User: What is the target?

Model: It is the alpha subunit of DNA-directed RNA polymerase from Variovorax, possibly just one domain.

User: The target sequence is MDDGQAIAVRPATESLLDADIEVLKLSLRTTNVLRLNQLHTVRDVTRVPAKKLFVLSRLGRNSLREIVESMNRRGLRLAD
The starting design, an 83-residue minibinder, is SNFEVFFADEDGELDQRDLDELEREFERLLEEAERRGRLSRRVVERIVDSIRRRARRLGYRVVSVVIYGDPDFILLFMRLRRQ

Folding the sequences together gives this model.
């Protein structure tokens, strides 16, 4: 019961970073803004400096707070 | 200066008047610090500690502090909980 499962499981369980941003459970508005900026995976979001995310033209203060809190709850951070 | 603070409530019980007071206190502390020179990480941490103390006097505990950026542009996120 305990053979090659490490290799077979890795692609199927996907790390949190490879998951779609829907796993962050953000509001529709915040999710749409991320998509409009081509940020589709959690990994994409973790690579954005917080300063750049704040200045995105359609991301308001409430949306930024939402993203940071969702990331923080999952042990993730934005880039510096 | 580009130093933005974001307050959030852990349980949705933050009084808006208390949030306004914390924001005014933050702005006062930031202005004082900027008059004295460039912001440093140490100065930013002192501002956070002052806000934490003020929040405690208002009946809140700070349960999370997250800081991003460098002295030229700082984003500070503080999450509060009613005691």
């Amino acid at each position: 019961m305990d053979d090659g499962q490490a290799i077979a499981v890795r692609p199927a369980t996907e790390s949190l970073l490879d998951a779609d941003i829907e796993v962050l459970k953000l509001s529709l508005r915040t999710t749409n803004v991320l998509r409009l900026n081509q940020l589709h995976t959690v990994r994409d979001v973790t690579r954005v400096p917080a300063k750049k995310l704040f200045v995105l033209s359609r991301l308001g203060r409430n949306s930024l707070r939402e993203i940071v809190e969702s990331m923080n709850r999952r042990g993730l951070r934005l880039a510096d | 200066s580009n130093f933005e603070v974001f307050f959030a409530d852990e349980d949705g019980e933050l009084d808006q008047r208390d949030l306004d007071e914390l924001e005014r206190e933050f702005e006062r502390l930031l202005e004082e610090a900027e008059r004295r020179g460039r912001l440093s990480r140490r100065v930013v941490e002192r501002i956070v500690d002052s806000i934490r103390r003020r929040a405690r006097r208002l009946g809140y505990r700070v349960v999370s502090v997250v800081i991003y950026g460098d002295p030229d542009f700082i984003l500070l996120f503080m999450r509060l909980r009613r005691q």
Where does it sit?

Model: Against a mostly helical patch from target Ala50 to Asp80, where hydrophobic Phe54, Leu64 and Val68 lie among charged residues. All structures and binding outcomes here come from computation, not measurement.

User: The first trial is F73H, in the binder's third strand. Phe73 rests against target Lys51 and Phe54. What happens?

Model: The edit is disfavored by the calculation, and no reliable pose emerges. Histidine's polar ring probably suits Phe54 less well.

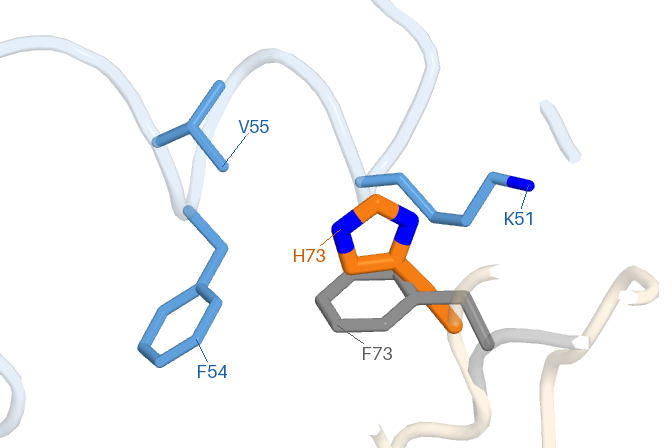
F73H overlaid on the earlier pose near target Lys51, Phe54 and Val55, with the old side chain gray, the new orange and target residues blue. Throughout, dashed lines are the polar contacts of just the one model drawn; the text goes by what most predictions agree on, which may be fewer bonds.

User: And F77I? Binder Phe77, on the same strand, touches target Leu64 and Val68.

Model: It is a poorer predicted binder, with uncertain placement. Isoleucine is hydrophobic but may lack the ring's reach.

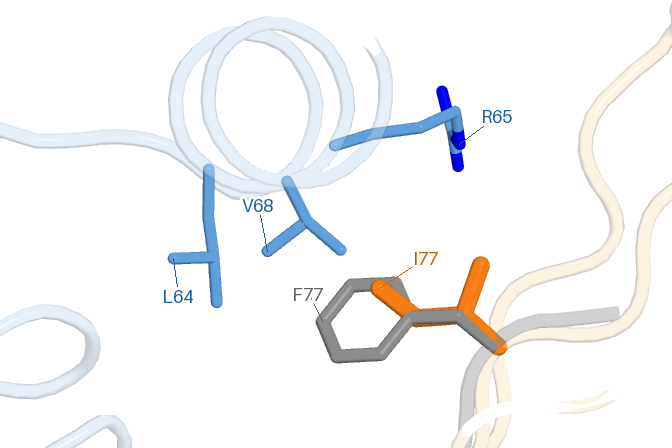
F77I on the earlier pose, with target Leu64, Arg65 and Val68.

User: What about F73P, again replacing the ring against target Lys51 and Phe54?

Model: It underperforms in silico and finds no dependable pose. Proline removes both the ring and a backbone NH, possibly disturbing the strand.

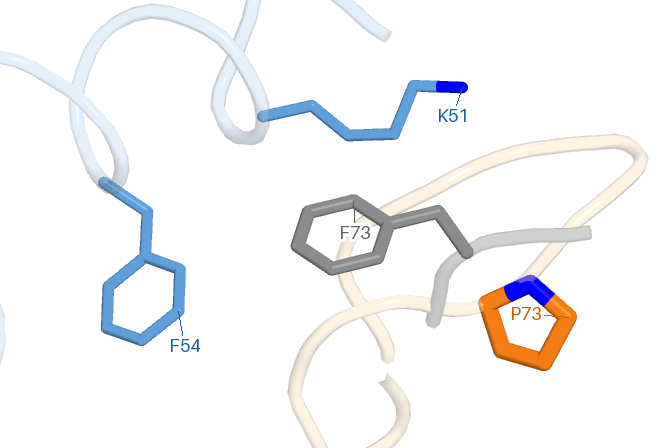
F73P on the earlier pose, with target Lys51 and Phe54.

User: Binder Leu75, also in strand three, meets target Ala50 and Phe54. How does L75Y fare?

Model: It is predicted to bind more weakly, with no settled pose. Tyrosine may be too bulky here.

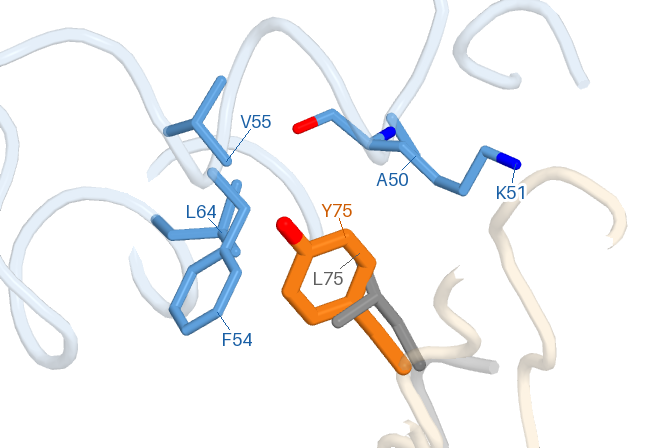
L75Y on the earlier pose, with target Ala50, Lys51, Phe54, Val55 and Leu64.

User: And Y68Q? In strand two, binder Tyr68 touches target Ala50, Val68, Arg77 and Leu78, hydrogen-bonding to the Leu78 backbone.

Model: It is favored by the calculation and becomes the baseline. Glutamine keeps the Arg77 contact and backbone bond, and adds a hydrogen bond to target Asp80, which likely helps. Elsewhere, binder Phe73 gains target Ala50, Leu75 trades target Phe54 for Val68, Phe77 leaves target Leu64, and binder Asp70 loses its salt bridge to target Lys51.

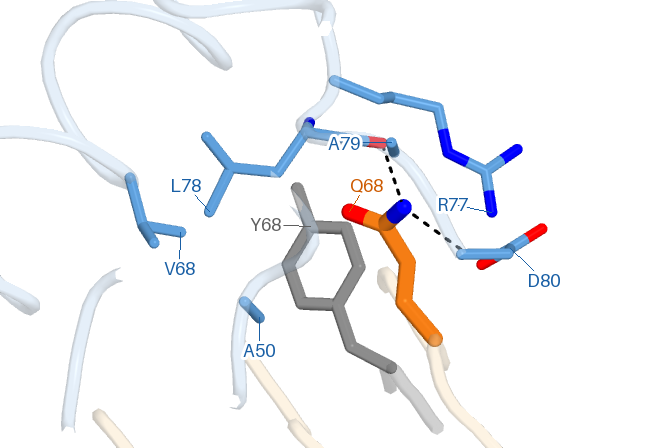
Y68Q with target Ala50, Val68 and Arg77 through Asp80.

User: Binder Phe77 now lies against target Val68, Glu69 and Asn72. What does F77K do?

Model: The predicted effect is strongly negative, leaving no trustworthy pose. Lysine could pair with Glu69, but presumably covers Val68 poorly.

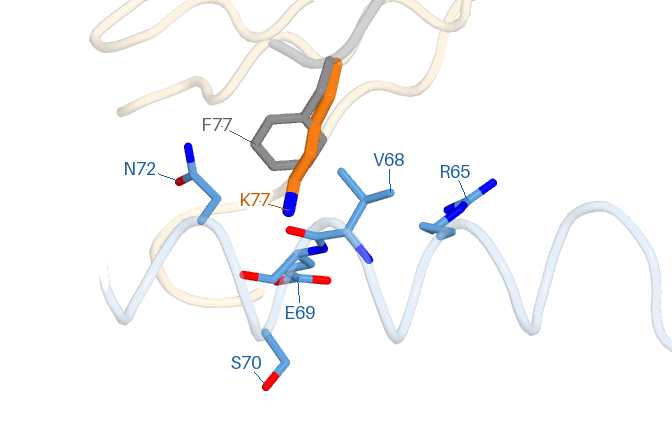
F77K on the earlier pose, with target Arg65, Val68, Glu69, Ser70 and Asn72.

User: Binder Gly69, in strand two, only grazes target Asp80. What about G69Y?

Model: It is a far poorer predicted binder, without a clear pose. There may be no room for a ring, or the backbone may need glycine's flexibility.

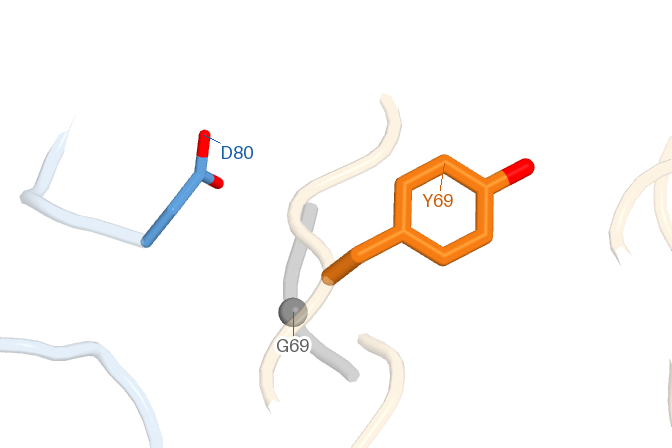
G69Y on the earlier pose, with target Asp80.

User: And F77R, replacing the ring against target Val68, Glu69 and Asn72?

Model: It underperforms heavily in silico, and its placement is unreliable. As with lysine, a charged chain seems a poor substitute for a hydrophobic ring.

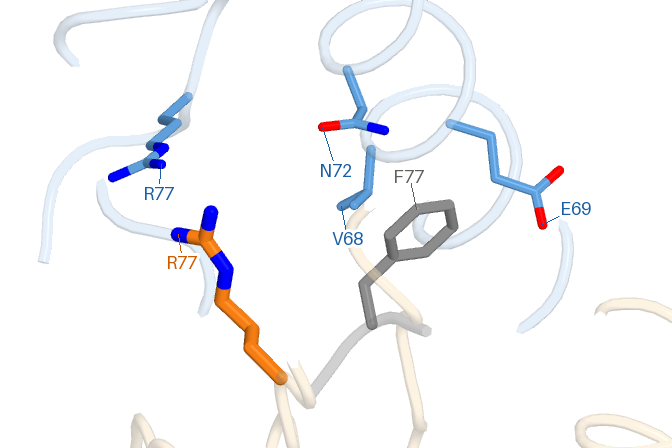
F77R with target Val68, Glu69, Asn72 and Arg77.

User: What about Q68L? Binder Gln68 touches target Arg77 and hydrogen-bonds to Asp80 and the Leu78 backbone.

Model: It is strongly disfavored by the calculation, with no convincing pose. Leucine's side chain cannot hydrogen-bond as tyrosine and glutamine do, which probably matters beside this loop.

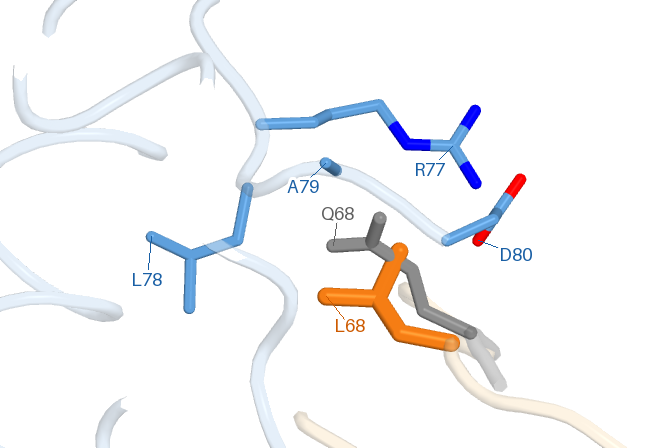
Q68L on the earlier pose, with target Arg77 through Asp80.

User: In strand one, binder Phe6 contacts target Arg61, Leu64 and Arg65. How does F6W do?

Model: The predicted effect is neutral, so the baseline stays. Tryptophan keeps Arg65, trades Arg61 and Leu64 for Val68, and hydrogen-bonds to target Glu69. The gains and losses may cancel.

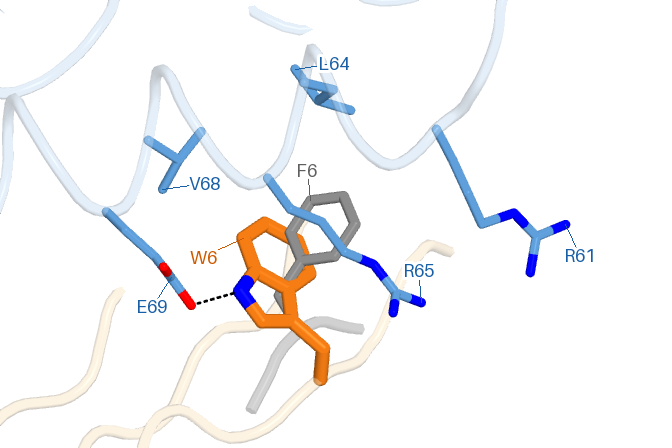
F6W with target Arg61, Leu64, Arg65, Val68 and Glu69.

User: Binder Asp9, in the same strand, sits near the like-charged target Glu69. And D9N?

Model: Predicted binding is essentially unchanged, and the edit is not kept. Asparagine makes no lasting target contact, and the repulsion it removes was apparently minor.

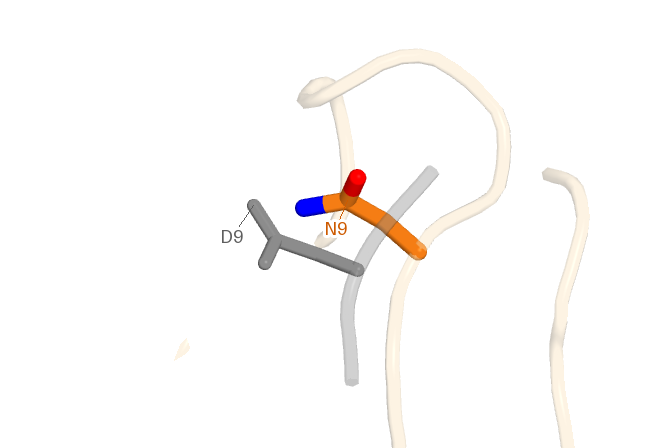
D9N, with no target residue close enough to draw.

User: Binder Phe73 now covers target Ala50, Lys51 and Phe54. What does F73V do?

Model: It is predicted to bind much more weakly, with no reliable pose. Valine is probably too short to span that surface.

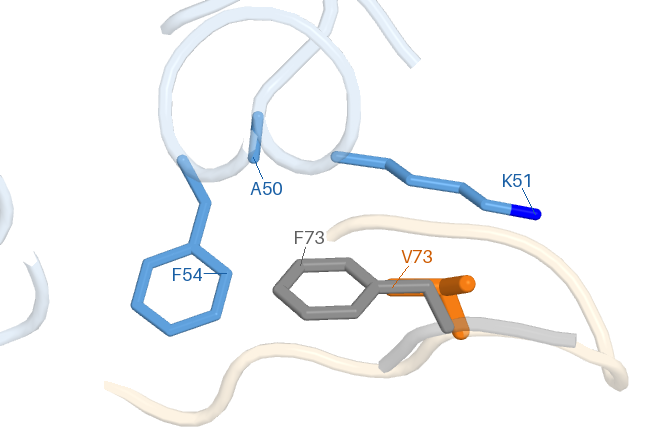
F73V on the earlier pose, with target Ala50, Lys51 and Phe54.

User: And F77A, where the ring meets target Val68, Glu69 and Asn72?

Model: The predicted effect is strongly negative and the pose uncertain. Together, the substitutions here suggest a need for both bulk and hydrophobicity.

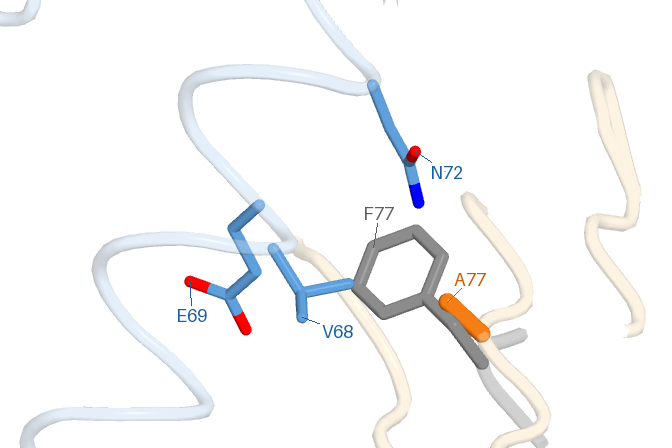
F77A with target Val68, Glu69 and Asn72.

User: What about F6G, at the ring touching target Arg61, Leu64 and Arg65?

Model: It is a much poorer predicted binder, lacking a dependable pose. Glycine gives up the surface that either aromatic residue offers, and may loosen the strand.

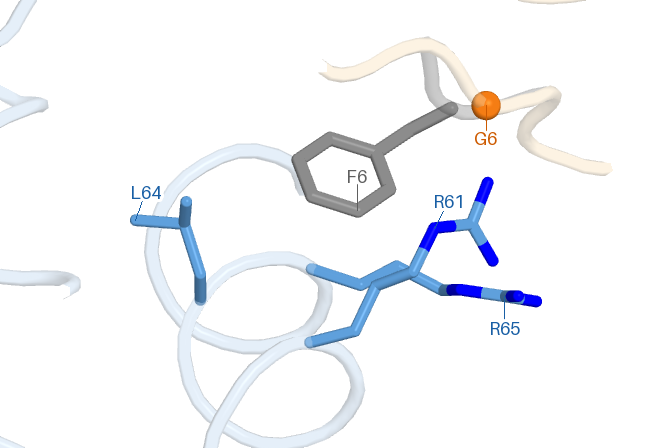
F6G on the earlier pose, with target Arg61, Leu64 and Arg65.

User: Binder Val65, in strand two, has no consistent target contact. How does V65E fare?

Model: It outperforms the baseline in silico and replaces it. Glutamate makes no consistent contact either. Binder Glu4 now lies against target Arg61, and binder Asp9 is no longer close to target Glu69, but the contacts do not clearly explain the gain.

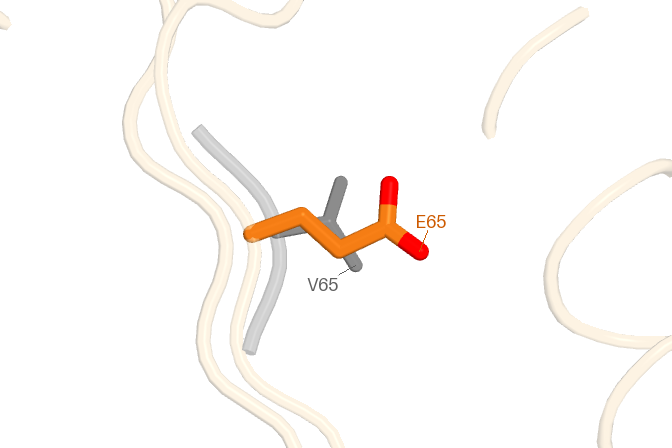
V65E, with no target residue close enough to draw.

User: And E4F? In strand one, binder Glu4 touches target Phe54 and Arg61, forming a salt bridge with the latter.

Model: It is predicted to bind much more tightly and becomes the baseline. Phenylalanine keeps contact with both and reaches target Leu64, so hydrophobic burial likely outweighs the lost bridge. Binder Asp20 and Glu23 also gain salt bridges to target Arg65, while binder Leu75 leaves target Ala50.

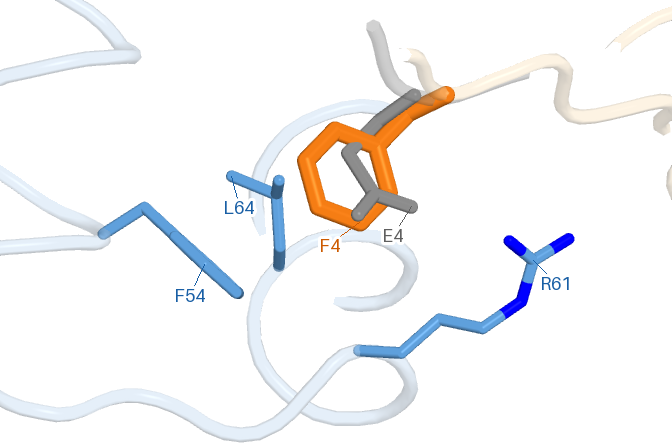
E4F with target Phe54, Arg61 and Leu64.

User: In the first helix, binder Glu27 forms a salt bridge with target Arg61. What does E27K do?

Model: It is disfavored by the calculation. Lysine puts a positive charge beside Arg61, and repulsion is the likely cause. Binder Val5 also loses its backbone hydrogen bond to Arg61, and binder Asp20 its bridge to target Arg65.

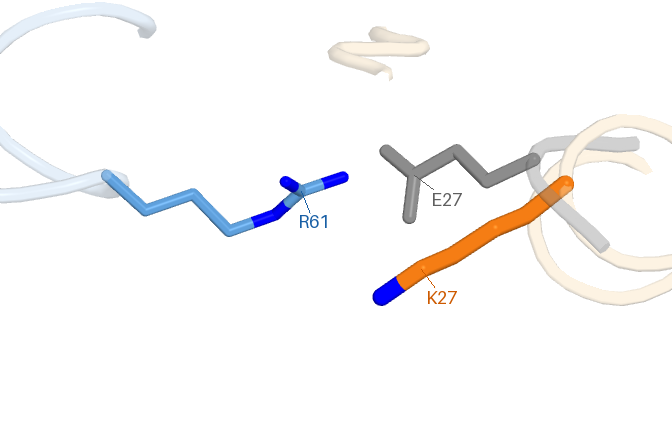
E27K with target Arg61.

User: Binder Val66, in strand two, just brushes target Asn72 and Arg77. And V66T?

Model: It performs about the same in silico, so the baseline holds. Threonine hydrogen-bonds to Asn72, binder Glu10 pairs with target Arg73, and the binder's Ile67 backbone bonds to target Arg77. These polar contacts may only repay the cost of displacing water.

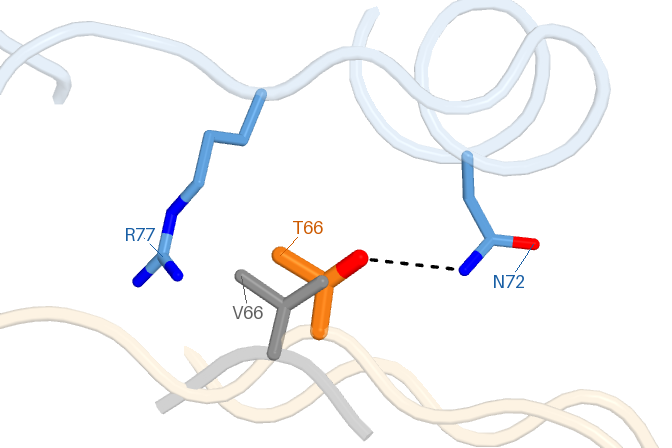
V66T with target Asn72 and Arg77.

User: Which design is best overall?

Model: The one carrying E4F/V65E/Y68Q. It is a far better predicted binder than the start, with a confidently modelled interface.
Its sequence is SNFFVFFADEDGELDQRDLDELEREFERLLEEAERRGRLSRRVVERIVDSIRRRARRLGYRVVSEVIQGDPDFILLFMRLRRQ

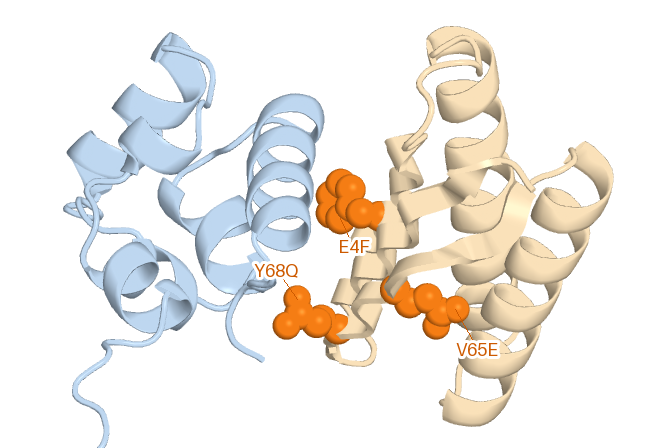
The final complex, target pale blue and binder pale orange, with side chains that differ from the start as orange spheres.

User: What does this target want from a binder?

Model: The predictions favor aromatic rings across its hydrophobic patch: binder Phe4 against target Phe54, Arg61 and Leu64, phenylalanine or tryptophan at binder position 6, Phe73 over target Ala50, Lys51 and Phe54, and Phe77 beside Leu75 on target Val68.

Around that core, they favor hydrogen bonding from binder Gln68 to target Asp80 and the Leu78 backbone, and acidic residues facing target Arg61 and Arg65. Binder Asp20, Glu23 and Glu27 fill that role, though only Glu27 is tested. Binder Glu65 is also favored, for unclear reasons.

They argue against smaller or charged replacements for the rings, tyrosine at binder positions 69 and 75, leucine at binder position 68, and positive charge at binder position 27, beside target Arg61.